The target was the antibiotic biosynthesis monooxygenase from Flavobacteriia.

Target sequence: MTKKATIVEMVLFKINDGISQEKAENQMSELNEFISKQDGFISRKTSVSEDGQFLDLVFWTDLESATIASEKAMENPKTLKAFEVIDERTMTFKHFSIFNEIQE

Starting nanobody binder, numbered sequentially along its chain: QVQLQESGGGLVQPGGSLRLSCAASGTDFSLAYLGWYRQAPGKERELVASILWSGRAEYAESVEGRFTISRDNVKNTLYLQMNSLKPEDTAMYYCRDEQSGSWGQGTQVTVSS

Predicted starting complex, target first:
């Protein structure tokens, strides 16, 4: 069965001083193991802008699933280590309700 | 738009305790960087405590050891536990979303015998 996303989880941030972009990209990619196993997970896209702004988008079936996954991530040593690259003062964390989607 | 609503203020004796709450609403709400501020009559609004997504907190010297900031990301609620209250803690207390710059309406704390 194909699950359908209804929620986009957005995390927007810059990385802490002294951390290379390559290291940050690797640490963010390591979260795939954790996130792909969470109930309600659909897909994830991580990207970075030319001026070093990171954007992490996770698509969930519902808000409850996204929220539970966030709670579990805060209790997981590997995810917490990956979060150390984030300059938290620059971080925005939001959920959006999907109102329109087109696929080929 | 983030909407913030403080509660839990009141009248308390010196040495007493209060717990303030800040409820956030709105589908765009971000809890990444939050703070409590206070403003006494005739004074400028001052930072009391701030908390990051990770739970890492910073405190003004005047309240360190007595106040504890915390957050519940499931309920989108920010808390300030205030212990060992002193008359100089009397003020209107505001929560703030530091990223958007949005303020709550405030809740009054009065410490008096």
């Amino acid at each position: 069965m194909t699950k359908k996303a209804t929620i986009v989880e957005m995390v927007l941030f810059k990385i802490n001083d002294g951390i290379s972009q390559e290291k940050a990209e690797n640490q963010m990619s390591e979260l795939n193991e954790f996130i792909s196993k969470q109930d309600g997970f659909i897909s994830r896209k991580t990207s970075v802008s030319e001026d070093g702004q990171f954007l992490d988008l996770v698509f969930w079936t519902d808000l409850e699933s996204a929220t539970i996954a966030s709670e579990k991530a805060m209790e997981n040593p590997k995810t917490l280590k990956a979060f150390e690259v984030i300059d938290e003062r620059t971080m925005t964390f939001k959920h959006f309700s999907i109102f329109n989607e087109i696929q080929e | 738009q983030v909407q913030l609503q403080e509660s839990g203020g009141g009248l308390v004796q010196p040495g007493g305790s209060l717990r303030l709450s800040c409820a956030a609403s709105g589908t765009d709400f971000s809890l990444a960087y939050l703070g409590w501020y206070r403003q006494a009559p005739g004074k400028e609004r001052e930072l009391v405590a701030s908390i990051l997504w990770s739970g890492r907190a910073e405190y003004a010297e005047s309240v360190e050891g007595r106040f504890t900031i915390s957050r519940d990301n499931v309920k989108n609620t920010l808390y300030l536990q205030m212990n060992s209250l002193k008359p100089e803690d009397t003020a209107m207390y505001y929560c703030r979303d530091e990223q958007s710059g949005s303020w709550g309406q405030g809740t009054q704390v009065t410490v008096s015998s």

Nothing here was measured; every structure and every effect on binding is a computed prediction.

## Trial 1: Binder positions 29 and 33

Against the starting design, Phe29 to Leu with Tyr33 to Val likely lost on binding. In the binder's CDR1 loop, Phe29 had only grazed the target's Phe93 and Lys94, while Tyr33 had rested against its Arg89. The variant could not be placed reliably. Valine may have been too short to support the arginine, but the paired edits left the cause open.

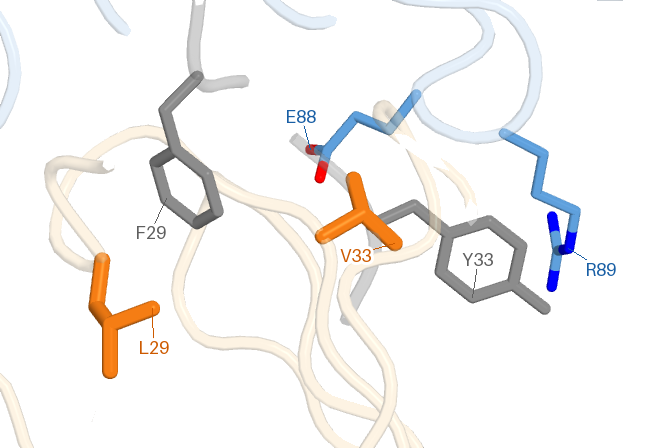
Tyr33 to Val and Phe29 to Leu, with target Glu88 and Arg89; old side chains are gray, new ones orange and target residues blue. Only one of the repeated predictions is pictured each time, with dashes for its possible hydrogen bonds; the text follows the consensus of the predictions, so the two can differ.

## Trial 2: Binder position 54

The Ser54 to Trp variant was predicted to bind the target worse. This CDR2 serine had hydrogen-bonded to the target's Glu88 through its backbone and side chain. Tryptophan gave no dependable binding arrangement, perhaps because its bulky ring displaced a small hydroxyl well suited to the glutamate.

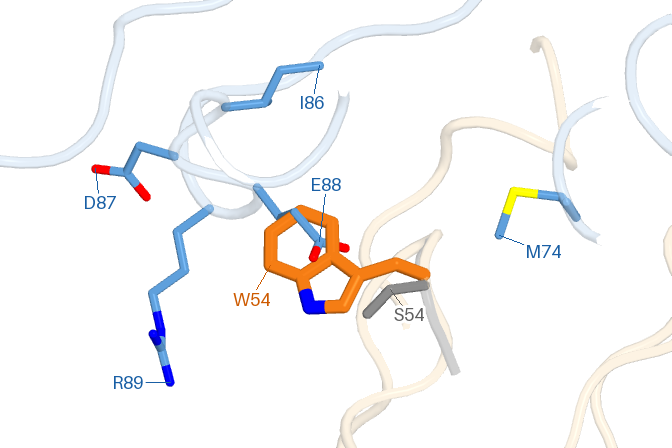
Ser54 to Trp, overlaid on the earlier pose, with target Met74, Glu88 and Arg89.

## Trial 3: Binder position 52

Swapping Leu52 to His made for a weaker binder in the prediction. The CDR2 leucine had lain against the target's Glu88, and the variant's position was uncertain. Glutamate has a nonpolar stem beneath its charged tip, which may have suited leucine better than a polar ring.

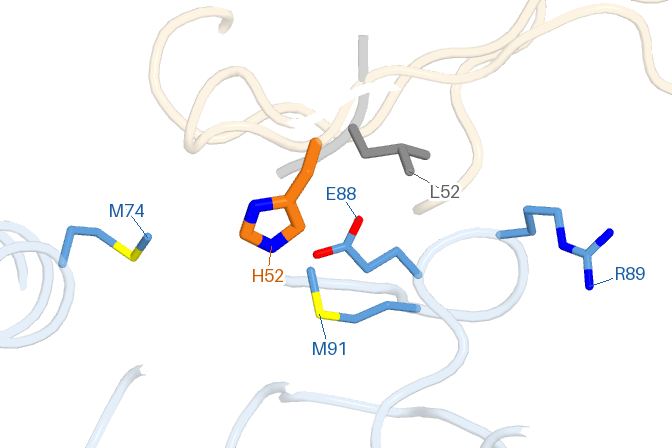
Leu52 to His, with target Glu88, Arg89 and Met91.

## Trial 4: Binder position 54

Built into the starting design, Ser54 to Tyr loosened predicted binding. No convincing complex emerged to replace the one in which serine had bonded to the target's Glu88. Tyrosine also carries a hydroxyl, but at the far end of a ring, so size and reach probably mattered.

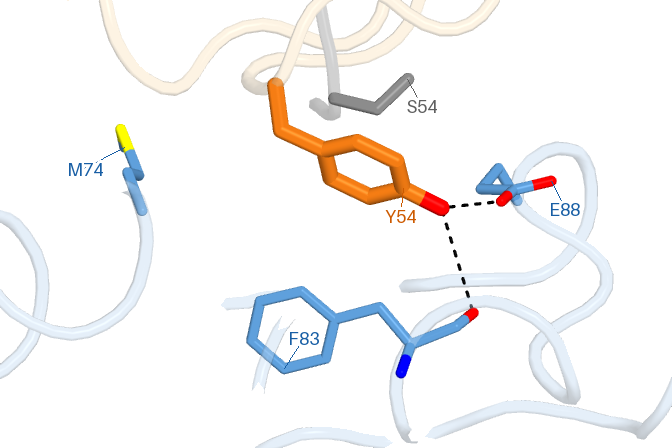
Ser54 to Tyr, with target Met74, Phe83 and Glu88.

## Trial 5: Binder position 53

With Trp53 to Tyr, predicted affinity for the target improved. The CDR2 tryptophan had nestled against the target's Met74, Met91 and Phe93. Tyrosine traded Met74 for Phe83, keeping the other contacts and the backbone hydrogen bond to target Glu88. The binder's Ser54 now touched Phe83 too, suggesting that a smaller ring let the loop settle better on this hydrophobic patch. This variant became the current lead.

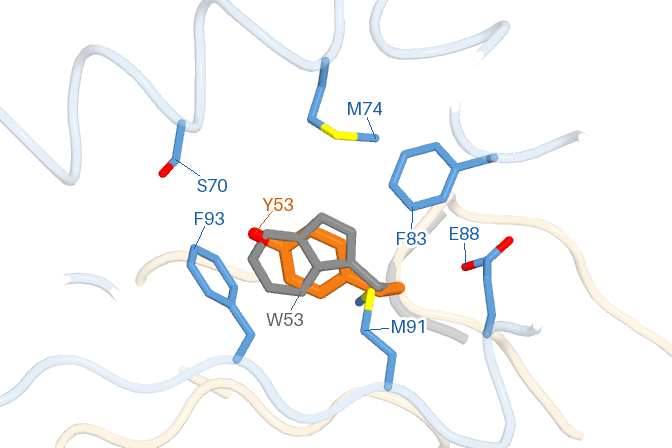
Trp53 to Tyr, with target Met74, Phe83, Glu88, Met91 and Phe93.

## Trial 6: Binder positions 30 and 56

Once Ser30 to Arg and Arg56 to Lys were made, recognition of the target was predicted to improve. In CDR1, Ser30 had made no lasting contact, whereas arginine reached the target's helical Thr67 and Glu71, forming a salt bridge with the glutamate. In CDR2, Arg56 had brushed target Glu88, and lysine found no steady partner. The binder shifted, and its Tyr53 left target Phe93.

The salt bridge was a plausible source of the gain, although neither edit was tested alone. Both were carried into the current lead.

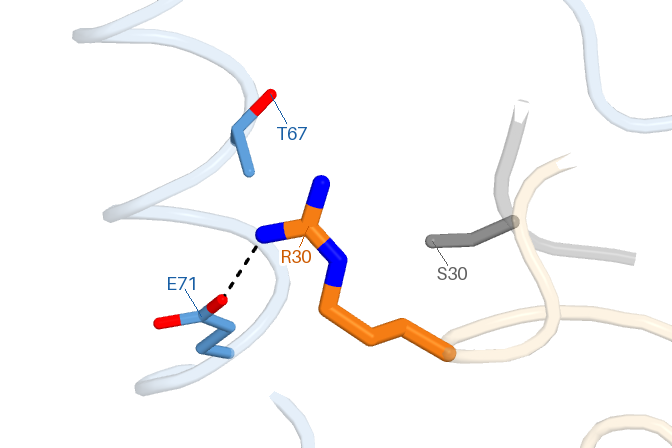
Ser30 to Arg, with the old binder overlaid on the new pose and target Thr67 and Glu71.

## Trial 7: Binder positions 33 and 99

Against the current lead, Tyr33 to Gln with Gln99 to Arg likely lost on binding by a wide margin. Gln33 gave up tyrosine's packing against target Arg89 and only skimmed Glu88. In CDR3, Gln99 had touched the target's strand at Thr92 and hydrogen-bonded to the Phe93 backbone, but arginine scarcely reached Phe93.

The binder's Tyr53 regained target Phe93 but lost a hydrogen bond it had been making to the Met91 backbone, and binder Leu31 left target Met74. Either edit could have driven these changes.

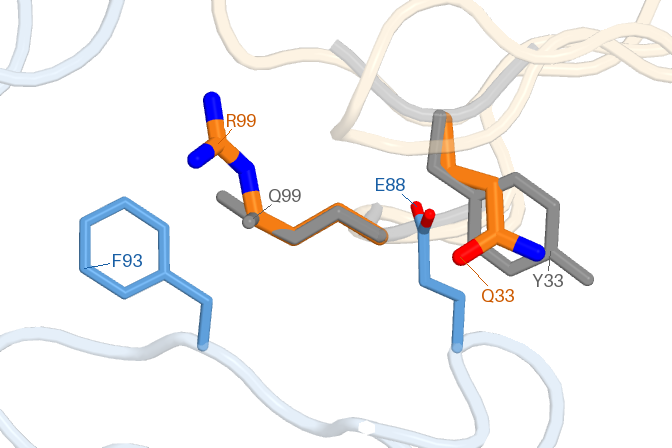
Gln99 to Arg and Tyr33 to Gln, with the old binder overlaid on the new pose and target Glu88 and Phe93.

## Trial 8: Binder positions 53 and 54

The variant with Tyr53 to Pro and Ser54 to Gly was expected to bind the target worse. Proline touched the target's Glu88 and Met91, but lacked tyrosine's hydrogen bonds and its contact with Phe83. Glycine kept only the backbone bond to Glu88. Binder Asp28 gained contact with target Phe93, while binder Gln99 lost its bond to that residue's backbone. Together, the smaller residues probably left the patch underfilled.

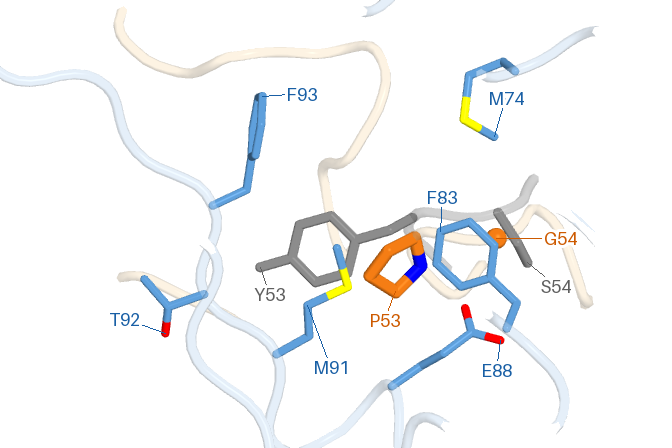
Tyr53 to Pro and Ser54 to Gly, with target Phe83, Glu88, Met91 and Phe93.

## Trial 9: Binder position 58

Swapping Glu58 to Asp produced a much weaker binder in the model. This CDR2 glutamate had formed a salt bridge with the target's Arg89, and the variant had no trustworthy pose. Aspartate keeps the charge but is one carbon shorter, suggesting that the charge also had to reach far enough.

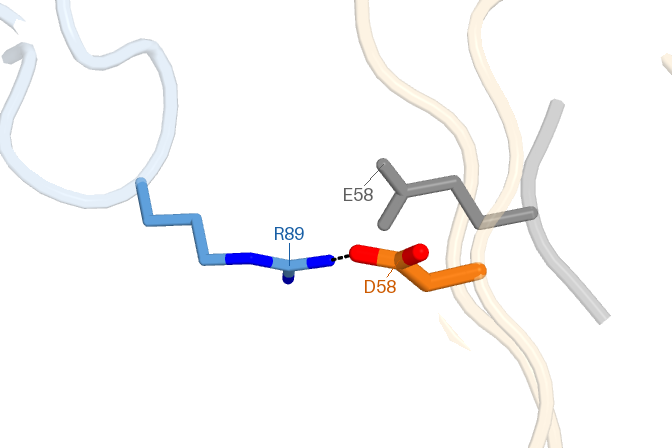
Glu58 to Asp, with target Arg89.

## Trial 10: Binder positions 31 and 53

Introduced into the current lead, Leu31 to Glu and Tyr53 to Phe loosened predicted binding. Leu31, in CDR1, had packed against the target's Met74 and Phe93; glutamate kept only Phe93. Phe53 added packing against target Glu88 and Phe93 but, lacking a hydroxyl, lost the hydrogen bond to the Met91 backbone. Binder Tyr33 gained a hydrogen bond to target Arg89. The gains apparently fell short of the losses, though each edit's share was unclear.

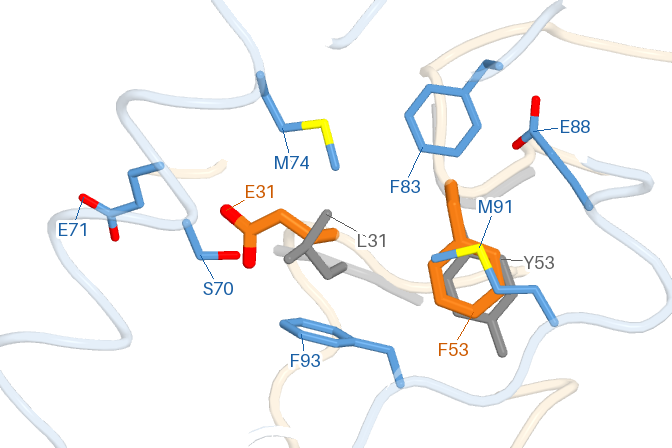
Tyr53 to Phe and Leu31 to Glu, with target Met74, Phe83, Met91 and Phe93.

## Trial 11: Binder position 58

With Glu58 to Thr, predicted affinity worsened sharply. Threonine is short and neutral, so it could not reproduce the salt bridge to the target's Arg89. The model found no secure placement, consistent with that bridge anchoring the binder.

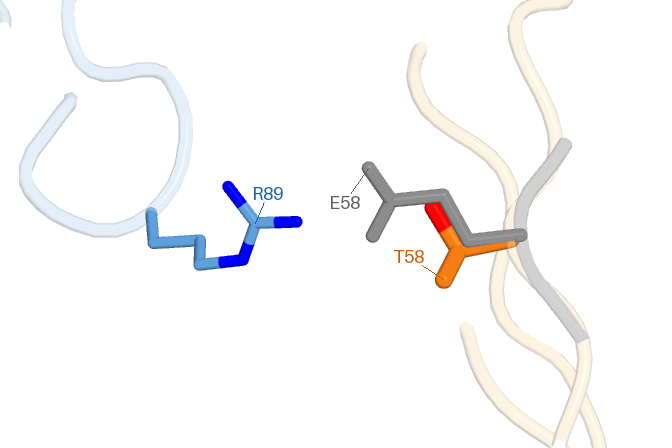
Glu58 to Thr, overlaid on the earlier pose, with target Arg89.

## Trial 12: Binder positions 53 and 58

When Tyr53 to Phe and Glu58 to Arg were combined, predicted recognition deteriorated greatly. The pair removed the hydroxyl that had bonded to the target's Met91 backbone and reversed the charge that had paired with its Arg89. No reliable complex resulted. Repulsion between the arginines was plausible, but other edits at binder position 58 had lost the pose without it.

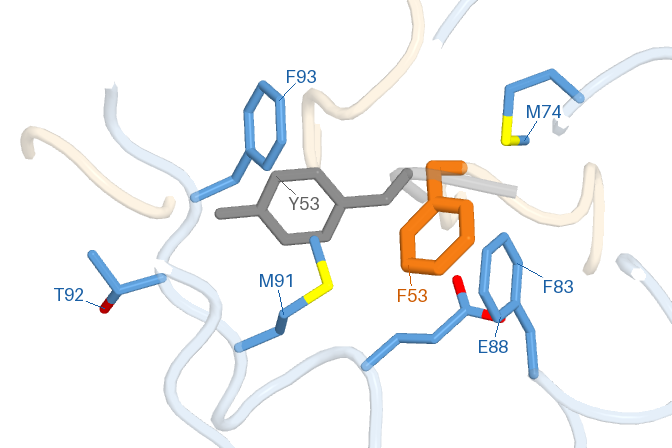
Tyr53 to Phe, with target Phe83, Glu88, Met91 and Phe93.

## Trial 13: Binder position 58

Against the current lead, Glu58 to Ser likely lost heavily on binding. The binder again lacked a well-defined position. Serine, like threonine, offered a hydroxyl but neither the length nor the charge with which glutamate had engaged the target's Arg89.

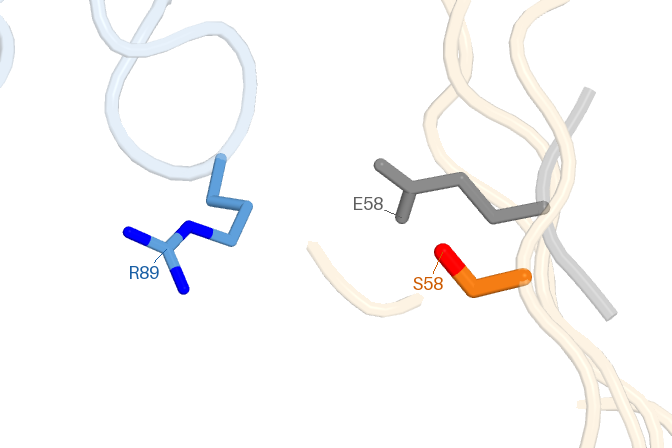
Glu58 to Ser, with target Arg89.

## Trial 14: Binder positions 33 and 54

The variant with Tyr33 to Lys and Ser54 to Phe was predicted to bind far worse. Lysine put a positive charge where tyrosine had leaned on the target's Arg89. Phenylalanine put a ring where serine had touched target Phe83 and bonded to Glu88. With no credible pose, the effects could not be separated, though both edits echoed earlier losses.

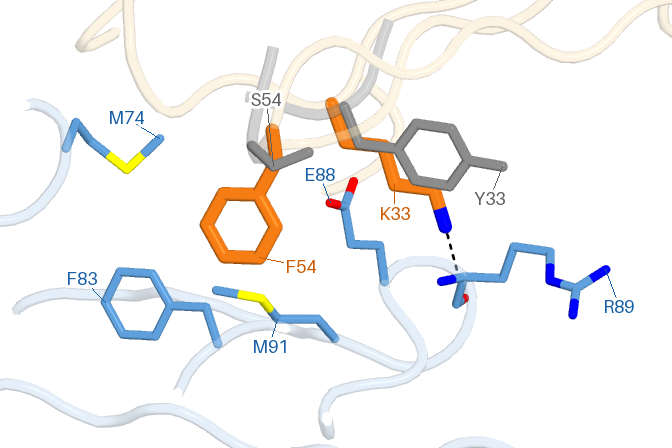
Ser54 to Phe and Tyr33 to Lys, with target Phe83, Glu88 and Arg89.

## Trial 15: Binder position 53

Swapping Tyr53 to Phe on its own left a much weaker binder in the prediction. The ring kept the target's Phe83 and Met91 and added packing against Glu88, but the hydrogen bond to the Met91 backbone disappeared. Binder Ser54 left target Phe83, binder Gln99 moved its backbone-directed bond from target Phe93 to Met91, and binder Asp28 picked up Phe93.

The hydroxyl may have helped position the loop in this lead. The contacts did not explain why the loss was milder when Leu31 to Glu accompanied this edit.

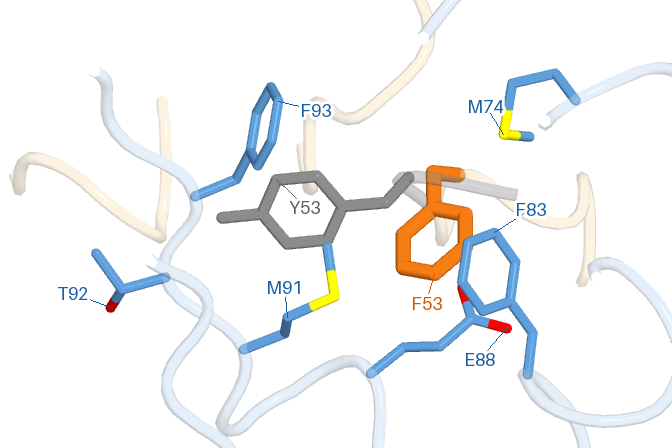
Tyr53 to Phe, with target Phe83, Glu88, Met91 and Phe93.

## Trial 16: Binder position 29

Engineered into the current lead, Phe29 to Asn greatly tightened predicted binding. The phenylalanine had had no steady partner, whereas asparagine lay against the target's Lys94 and hydrogen-bonded to it. The binder shifted, and its Asp28 formed a salt bridge with the same lysine. Binder Arg30 left target Glu71, bonding instead to Ser70 and, backbone to backbone, to Phe93. Binder Leu31 lost target Met74 and Phe93.

A small polar residue apparently let CDR1 settle along the target's strand, and the edit was kept.

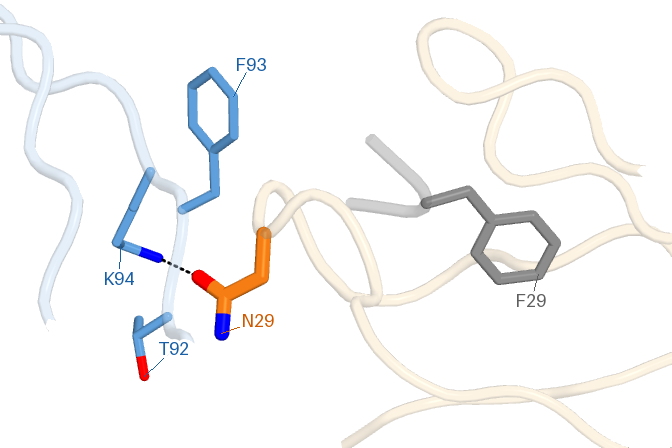
Phe29 to Asn, with the old binder overlaid on the new pose and target Thr92, Phe93 and Lys94.

## The final design

The best design carried Phe29 to Asn, Ser30 to Arg, Trp53 to Tyr and Arg56 to Lys. It was predicted to bind far better than the start, with a confidently modelled interface.

Final sequence: QVQLQESGGGLVQPGGSLRLSCAASGTDNRLAYLGWYRQAPGKERELVASILYSGKAEYAESVEGRFTISRDNVKNTLYLQMNSLKPEDTAMYYCRDEQSGSWGQGTQVTVSS

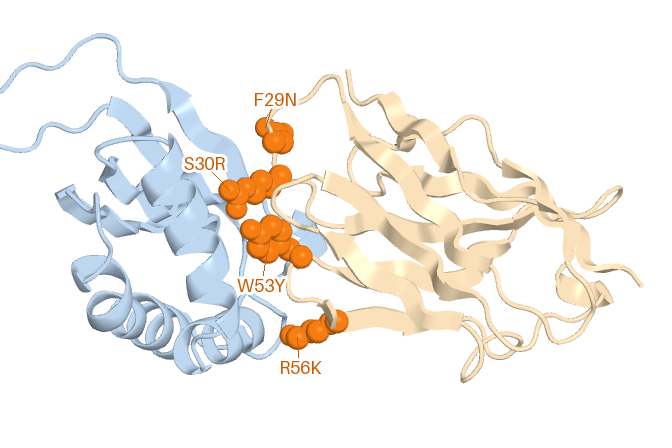
The final complex, with the target pale blue, the binder pale orange and side chains that differ from the start as orange spheres.

## What the target wants

The predictions favored a CDR2 fitted closely to the target's Glu88 and Arg89. Binder Leu52 packed against Glu88, small polar Ser54 hydrogen-bonded to it, and Glu58 supplied a long acidic partner for Arg89. Binder Tyr33 also rested on that arginine, although it was never changed alone.

At binder position 53 they favored tyrosine, which finally covered the target's Met74, Phe83, Met91 and Phe93. Its bond to the Met91 backbone was absent from the final design, so that bond alone could not explain the preference.

Along the target's strand, they favored polar partners: binder Asp28 and Asn29 for Lys94, and Arg30 for the Phe93 backbone and the neighboring helix's Ser70. Binder Gln99 bonded to the backbone of target Arg89 and Met91, binder Lys56 to that of Phe83, and framework Val74 touched target Thr67 and Glu71, though none was tested alone.

The binder substitutions to avoid, on these predictions, were histidine at 52, phenylalanine at 53, aromatic rings at 54, and shorter, neutral or positive side chains at 58.